Shaping a nanobody against an iron-only hydrogenase system regulator

Target sequence: MQKMIIAVKLNERKENSAKFQEVISNYGDIIKFRVGISGEEQKGLIMLCAEAENKVINNLTDDLKLINELSMNIMEAPV

Starting nanobody sequence: QVQLQESGGGLVQAGGSLRLSCAASGNTSGINIVGWYRQAPGKEREFVAAIIGEDLTSYADSVKGRFTISRDNAKNTVYLQMNSLKPEDTAVYYCASDGGSYWGQGTQVTVSS

Here is the predicted structure of the unmutated complex.
Amino acid sequence: MQKMIIAVKLNERKENSAKFQEVISNYGDIIKFRVGISGEEQKGLIMLCAEAENKVINNLTDDLKLINELSMNIMEAPV
Amino acid sequence: QVQLQESGGGLVQAGGSLRLSCAASGNTSGINIVGWYRQAPGKEREFVAAIIGEDLTSYADSVKGRFTISRDNAKNTVYLQMNSLKPEDTAVYYCASDGGSYWGQGTQVTVSS
């Protein structure tokens, strides 16, 4: 069981925002909170806190990488 | 558990078309994201296309405009329509779901000049 902080930056806001929402809804049971700048068509930094086994975390991040022009950094949460 | 089975590969001349199928079976109610990947001999596996949810799609630049991904939820099947095929499209094509939790066995696509 790992607790991870995942920072995501979206480009091409309209299209990628919809894809991002669909991906994270697929993992809703492991995402503990989401903090970001909301607003349609804005590029923004979104911070996710996810808690799951490493394999499930990797599945989430691999699905996020399907979104073109998405930037991502991942760190283990300090606990 | 989910099982994925690719089909539709084969030998085709350059400029031709193929349609690949990825049929899902088992507990498929949570299959929301399906991707196609390919691996040519001596190369790393690369992303080709994905369908996210019902109709959101993402494509690698090398296939954009030539390949179309779609799904038929009644059949639990995702399709990759490949048009204007080139020899460099030659590879084993894999479908995957849930960030790689489930992978198919692969189907060979060979494009001859």

The target is an iron-only hydrogenase system regulator from unclassified Eubacteriales, possibly a single domain of it. The binder is a 113-residue nanobody, numbered sequentially rather than by an antibody scheme. Every structure and binding outcome here comes from computation, not experiment.

The site combines helical stretches around target Lys19 to Asn26 and Asn59 to Leu66 with adjoining loops. The binder meets it with CDR1 (Asn32, Ile33), CDR2 (Ala50 to Ser58), CDR3 (Gly99, Ser101) and framework Phe47. Each candidate is compared with the baseline, the best design so far.

The first candidate changes Ile52 to Leu, Gly99 to Arg and Ser101 to Thr. Ile52 rests against target Lys19 and Glu22, the Gly99 backbone hydrogen-bonds to target Asp63, and Ser101 to target Asn59. Predicted binding under these substitutions is greatly impaired. No reliable arrangement of the complex emerges, so no single cause can be named, and the baseline stands.

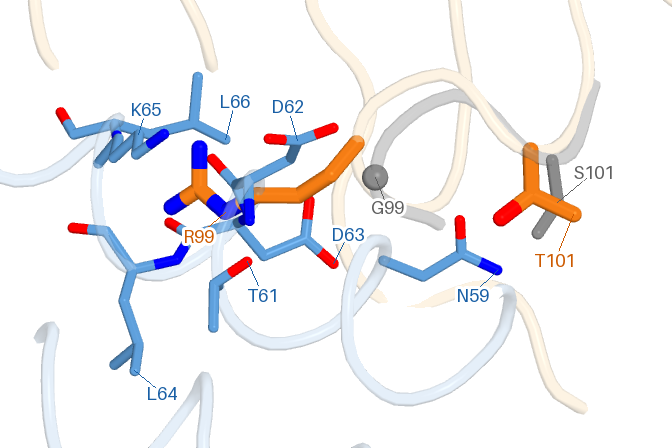
Gly99 to Arg and Ser101 to Thr, overlaid on the baseline pose near target Asn59 and Asp63, with old side chains gray, new ones orange and target residues blue. Throughout, dashed lines are the polar contacts of just the one model drawn; the text counts only contacts that most of the models share.

The next candidate changes only Gly99 to Arg, adding a long cationic side chain where the backbone meets target Asp63. Swapped into the baseline, it is predicted to impair binding. The binder's placement becomes uncertain, so nearby acidic residues are evidently not enough to favor arginine in this version of the loop.

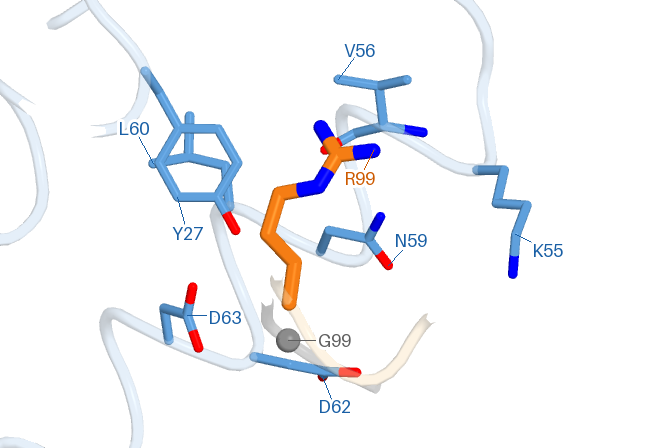
Gly99 to Arg, overlaid on the baseline pose near target Tyr27, Asn59 and Asp63.

Now Asn32 to Ala and Ser58 to Gln accompany Gly99 to Arg. Asn32 hydrogen-bonds to target Glu22, and Ser58 to the backbone of target Leu66. The computed verdict is strongly unfavorable, with no dependable model of the complex. Alanine lacks the amide, and glutamine may be too long to replace serine's short hydroxyl.

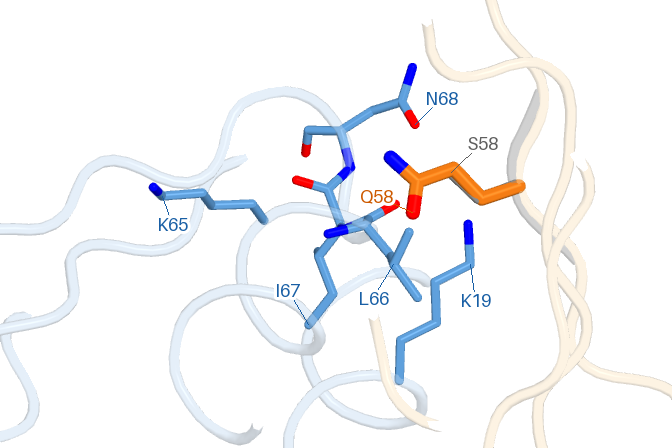
Ser58 to Gln, overlaid on the baseline pose near target Lys19, Leu66 and Asn68.

Another candidate changes Ile52 to Arg, Tyr59 to Ser and Ser101 to Asp. Ile52 lies on target Lys19 and Glu22, Tyr59 grazes target Asn68, and Ser101 bonds to target Asn59. Given these substitutions, the binder is expected to bind far worse. Its position is unresolved, though a positive charge beside target Lys19 is one plausible cost.

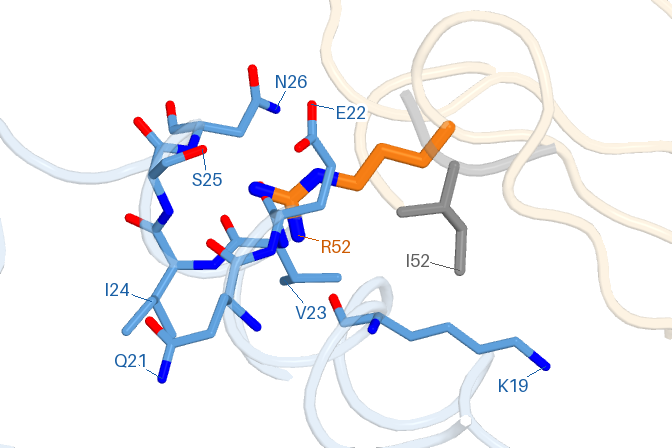
Ile52 to Arg, overlaid on the baseline pose near target Lys19, Glu22 and Val23.

Ile52 to Leu is then tested alone, moving a branch in the side chain that lies on target Lys19 and Glu22. In the prediction, it strongly disfavors complex formation. No trustworthy pose results, and the contacts do not explain so large an effect. The starting design remains the baseline.

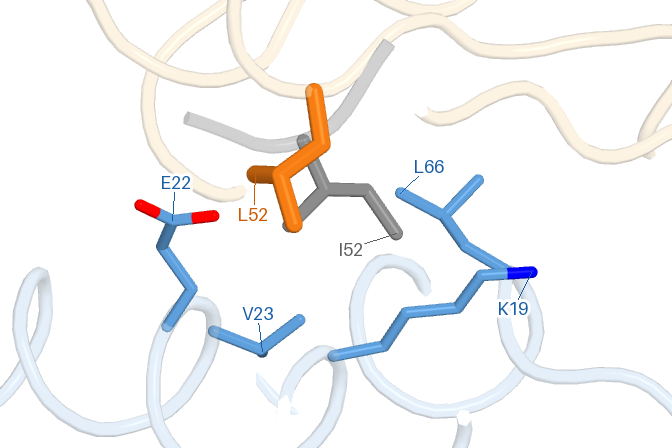
Ile52 to Leu beside target Lys19, Glu22, Val23 and Leu66.

The following candidate combines Tyr59 to Glu, Asp98 to Pro and Gly99 to Arg. Tyr59 grazes target Asn68, Asp98 lightly brushes target Asn26, Tyr27, Asn59 and Asp63, and the Gly99 backbone bonds to Asp63. The predicted outcome is a large gain of affinity, and all three substitutions enter the baseline.

Arg99 forms a salt bridge with target Asp29, lies against Tyr27 and hydrogen-bonds to the Asn26 backbone, while its own backbone bonds to target Asn59 and Asp63. Pro98 rests on target Asn26, and Glu59 still only grazes target Asn68. Binder Asn32 gains bonds to target Ser25 and Asn26, although Ile33 loses contact with Asn26 and Asp63, and Ser101 its bond to Asn59. Since arginine alone scored worse, it appears to need one or both companions. Proline may shape the loop, or removing Asp98 may free the arginine from a competing charge.

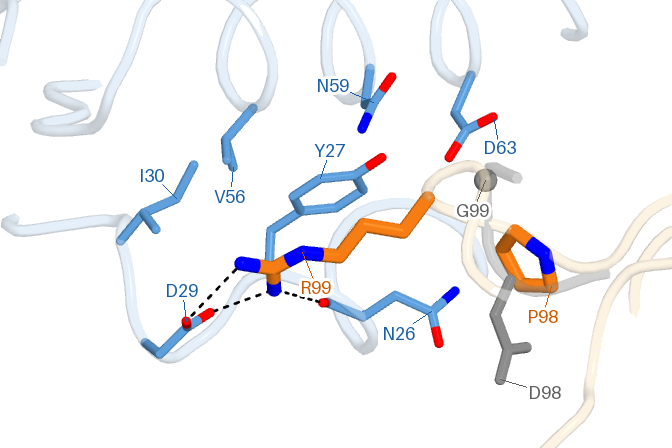
Gly99 to Arg and Asp98 to Pro near target Asn26, Tyr27 and Asp29, with the old binder overlaid on the new pose.

From this baseline, a candidate changes Pro98 to Ile, Arg99 to Gly and Ser101 to Asp. Pro98 touches target Asn26, Arg99 spans Asn26, Tyr27 and Asp29, and Ser101 has no steady partner. Modelled binding under these substitutions is severely impaired. Asp101 pairs with target Lys55 and bonds to Asn59, and Ile33 regains target Asp63. But Ile98 makes only faint contact, Gly99 keeps just its backbone bond to Asp63, and Asn32 loses target Ser25. The new salt bridge apparently cannot offset these losses.

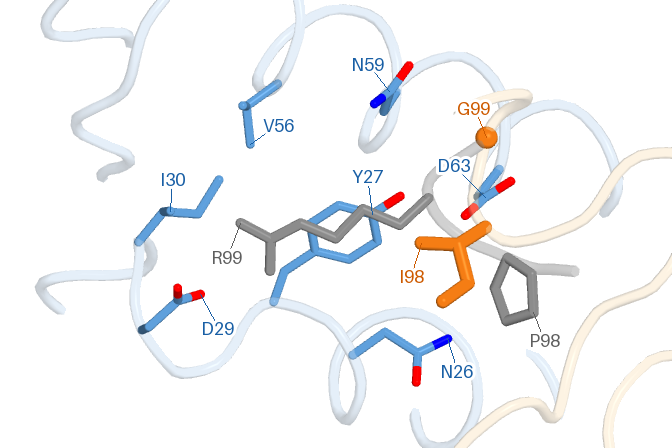
Arg99 to Gly and Pro98 to Ile near target Asn26, Tyr27, Asp29 and Asp63.

Arg99 to Lys, alone, keeps the positive charge of the residue that reaches target Tyr27 and Asp29. Swapped into the baseline, it is predicted to impair binding sharply. Lys99 touches target Asn26 and bonds to its backbone, but the other contacts of position 99 vanish. Asn32 also loses target Ser25, and Pro98 loses Asn26. Charge alone is insufficient: arginine's flat guanidinium group probably suits lying against an aromatic ring while engaging several acceptors.

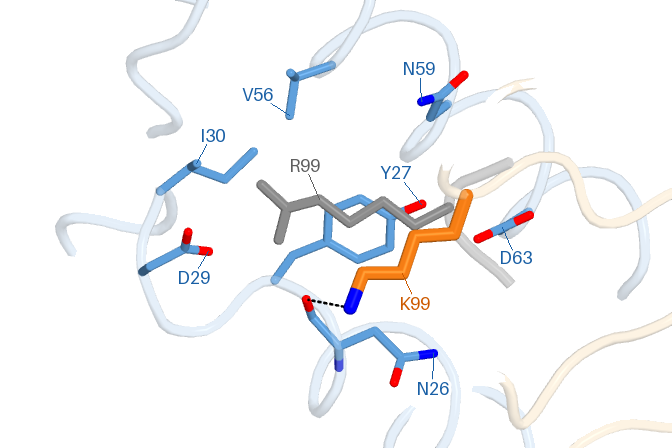
Arg99 to Lys near target Asn26, Tyr27 and Asp29.

In CDR2, a candidate changes Leu56 to Val, Ser58 to Leu and Glu59 to Ser. Leu56 covers target Ala18 and Lys19, Ser58 now bonds to target Lys19, Asn68 and the Leu66 backbone, and Glu59 grazes Asn68. The computed verdict is very unfavorable, and the binder cannot be placed reliably. Valine has less reach and leucine no hydroxyl, so either could contribute.

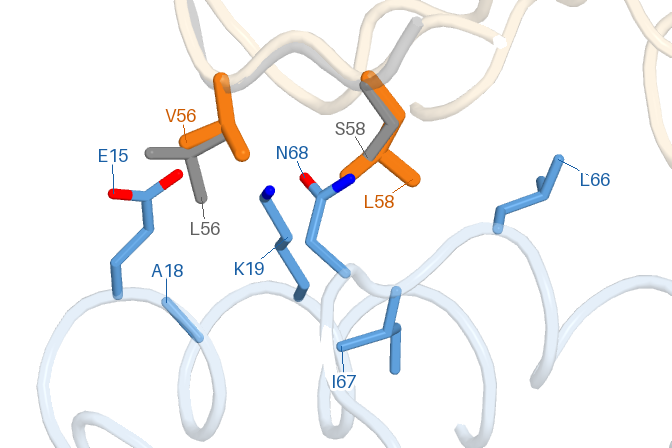
Leu56 to Val and Ser58 to Leu, overlaid on the baseline pose near target Ala18, Lys19 and Leu66.

Ile52 to Leu returns, now alongside Glu59, Pro98 and Arg99, with Ile52 still lying on target Lys19 and Glu22. Given this substitution, the binder is expected to bind better, and Leu52 joins the baseline. Leucine touches the same residues, while the Glu59 backbone gains a hydrogen bond to target Asn68. A small resettling of CDR2 may be responsible. The same substitution was strongly disfavored in the starting design, so its value depends on the surrounding sequence.

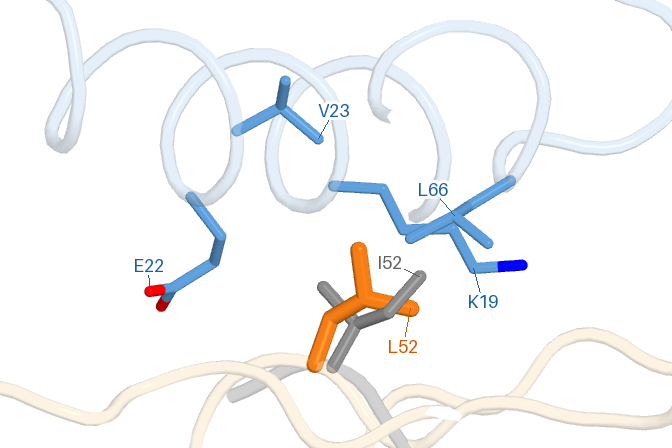
Ile52 to Leu beside target Lys19, Glu22, Val23 and Leu66.

The next candidate changes Gly30 to Arg, Asn32 to Asp and Ser58 to Val. Gly30 skims target Asn26, Asn32 bonds to target Glu22, Ser25 and Asn26, and Ser58 to target Lys19 and the Leu66 backbone. In the prediction, this set strongly disfavors complex formation. No credible pose is found, but neither aspartate nor valine can ordinarily donate the side-chain hydrogen bonds of the residue it replaces.

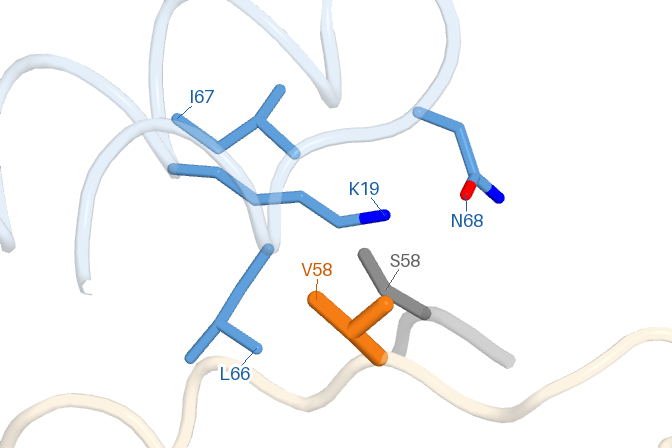
Ser58 to Val near target Lys19, Leu66 and Asn68.

Asn32 to Asp is next combined with Leu52 to Phe and Gly53 to Phe. All three original residues meet target Glu22, Gly53 only faintly, and Leu52 also touches target Lys19. The predicted outcome is a large loss of affinity. Asp32 sits close to the like charge of Glu22, without the hydrogen bonds asparagine made. Phe52 extends its contacts to target Leu66 and Ile67, and the Phe53 and Arg99 backbones bond to target Glu22 and Tyr27 respectively, but Leu56 loses target Ala18. Repulsion and lost side-chain bonds are likely costs, though the rings may also displace CDR2.

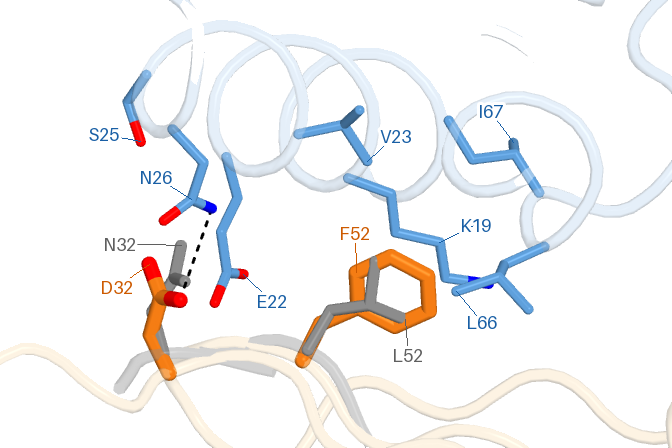
Leu52 to Phe and Asn32 to Asp near target Lys19, Glu22, Ser25 and Asn26.

Another candidate changes Gly53 to Ala, Ser58 to Ala and Arg99 to Leu. Gly53 skims target Glu22, Ser58 bonds to target Lys19 and Leu66, and Arg99 reaches target Tyr27 and Asp29. Predicted binding under these substitutions is greatly impaired, and the complex has no well-defined arrangement. Losing both the hydroxyl and the guanidinium group probably removes polar anchors from two loops at once.

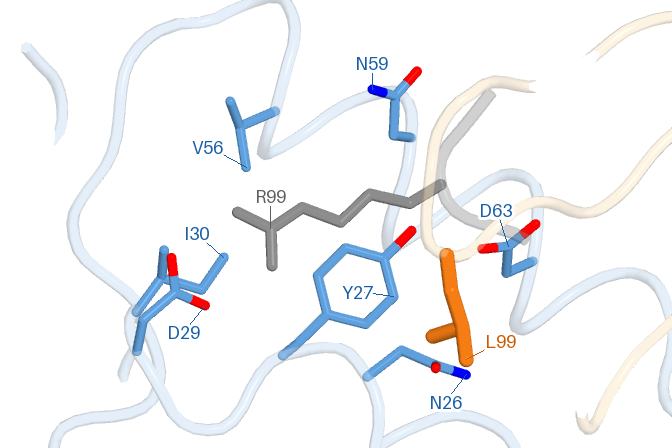
Arg99 to Leu, overlaid on the baseline pose near target Asn26, Tyr27 and Asp29.

Ser58 to Thr, Pro98 to Lys and Arg99 to Gly then alter the residues that meet target Lys19 and Leu66, Asn26, and Tyr27 and Asp29, respectively. Swapped into the baseline, they are predicted to impair binding heavily. Thr58 touches Leu66 and bonds to target Asn68, but lacks serine's bonds. Lys98 makes only glancing contacts, and Gly99 retains just the backbone bond to target Asp63. Ile33 trades target Glu22 for Asp63, Ser101 regains target Asn59, and Glu59 loses its Asn68 bond. A positive charge one position earlier does not seem to replace arginine.

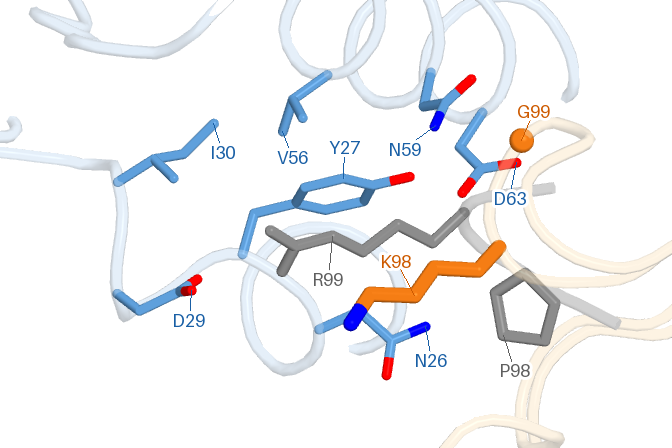
Arg99 to Gly and Pro98 to Lys near target Asn26, Tyr27, Asp29 and Asp63.

Leu56 to Tyr, alone, puts an aromatic ring where leucine covers target Ala18 and Lys19. The computed verdict is strongly unfavorable. With no reliable pose the reason is uncertain, but leucine's size and shape may fit this patch of helix particularly well.

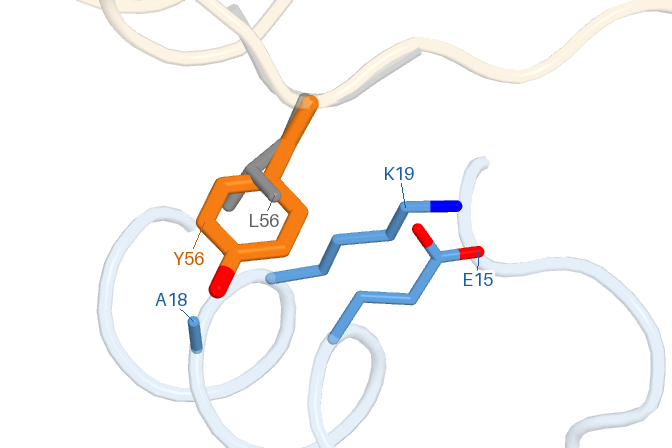
Leu56 to Tyr, overlaid on the baseline pose near target Glu15, Ala18 and Lys19.

A further candidate changes Ala50 to Trp, Leu56 to Arg and Thr57 to Ile. Ala50 touches target Leu66, Leu56 covers target Ala18 and Lys19, and the Thr57 backbone bonds to Lys19. Given these substitutions, the binder is expected to bind far worse. Its placement is again unresolved; tryptophan may crowd Leu66, and arginine may repel Lys19.

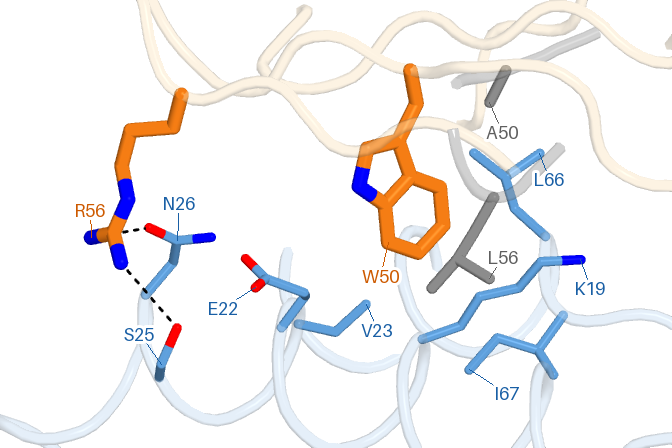
Ala50 to Trp and Leu56 to Arg near target Lys19, Glu22 and Leu66.

The best design overall carries Ile52 to Leu, Tyr59 to Glu, Asp98 to Pro and Gly99 to Arg. It is predicted to bind far better than the starting design, with moderate confidence in the modelled interface.

Final sequence: QVQLQESGGGLVQAGGSLRLSCAASGNTSGINIVGWYRQAPGKEREFVAAILGEDLTSEADSVKGRFTISRDNAKNTVYLQMNSLKPEDTAVYYCASPRGSYWGQGTQVTVSS

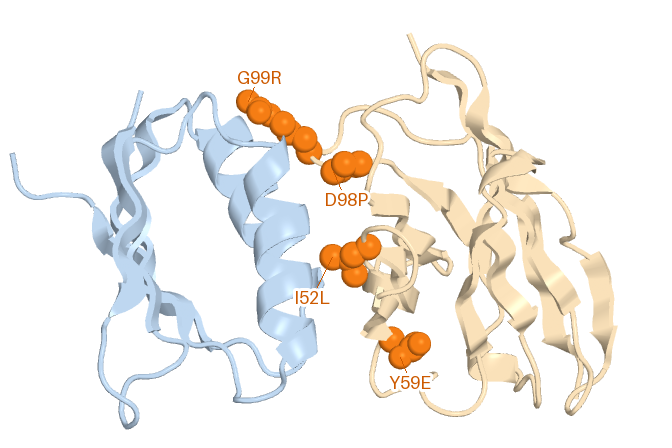
The whole final complex, with the target pale blue, the binder pale orange and the side chains that differ from the start as orange spheres.

Against this target, the predictions favor arginine at binder position 99, in the company of Pro98 and Glu59, reaching target Asn26, Tyr27 and Asp29. They favor aliphatic residues against the helices: Leu52, in this background, on target Lys19 and Glu22, and Leu56 on Ala18 and Lys19. Ile33 supports the interface at target Glu22 and Val23, as do Phe47 and Ala50 at Leu66. Compact neutral polar groups appear best at Asn32, facing target Glu22, Ser25 and Asn26, and at Ser58, facing Lys19 and the Leu66 backbone, although neither was varied alone.

The predictions most clearly disfavor lysine at 99 and tyrosine at 56. Less certainly, because the substitutions came in groups, they advise against negative charge beside target Glu22, positive charge beside Lys19, bulky rings at binder positions 50, 52 and 53, and any replacement tried for Ser58.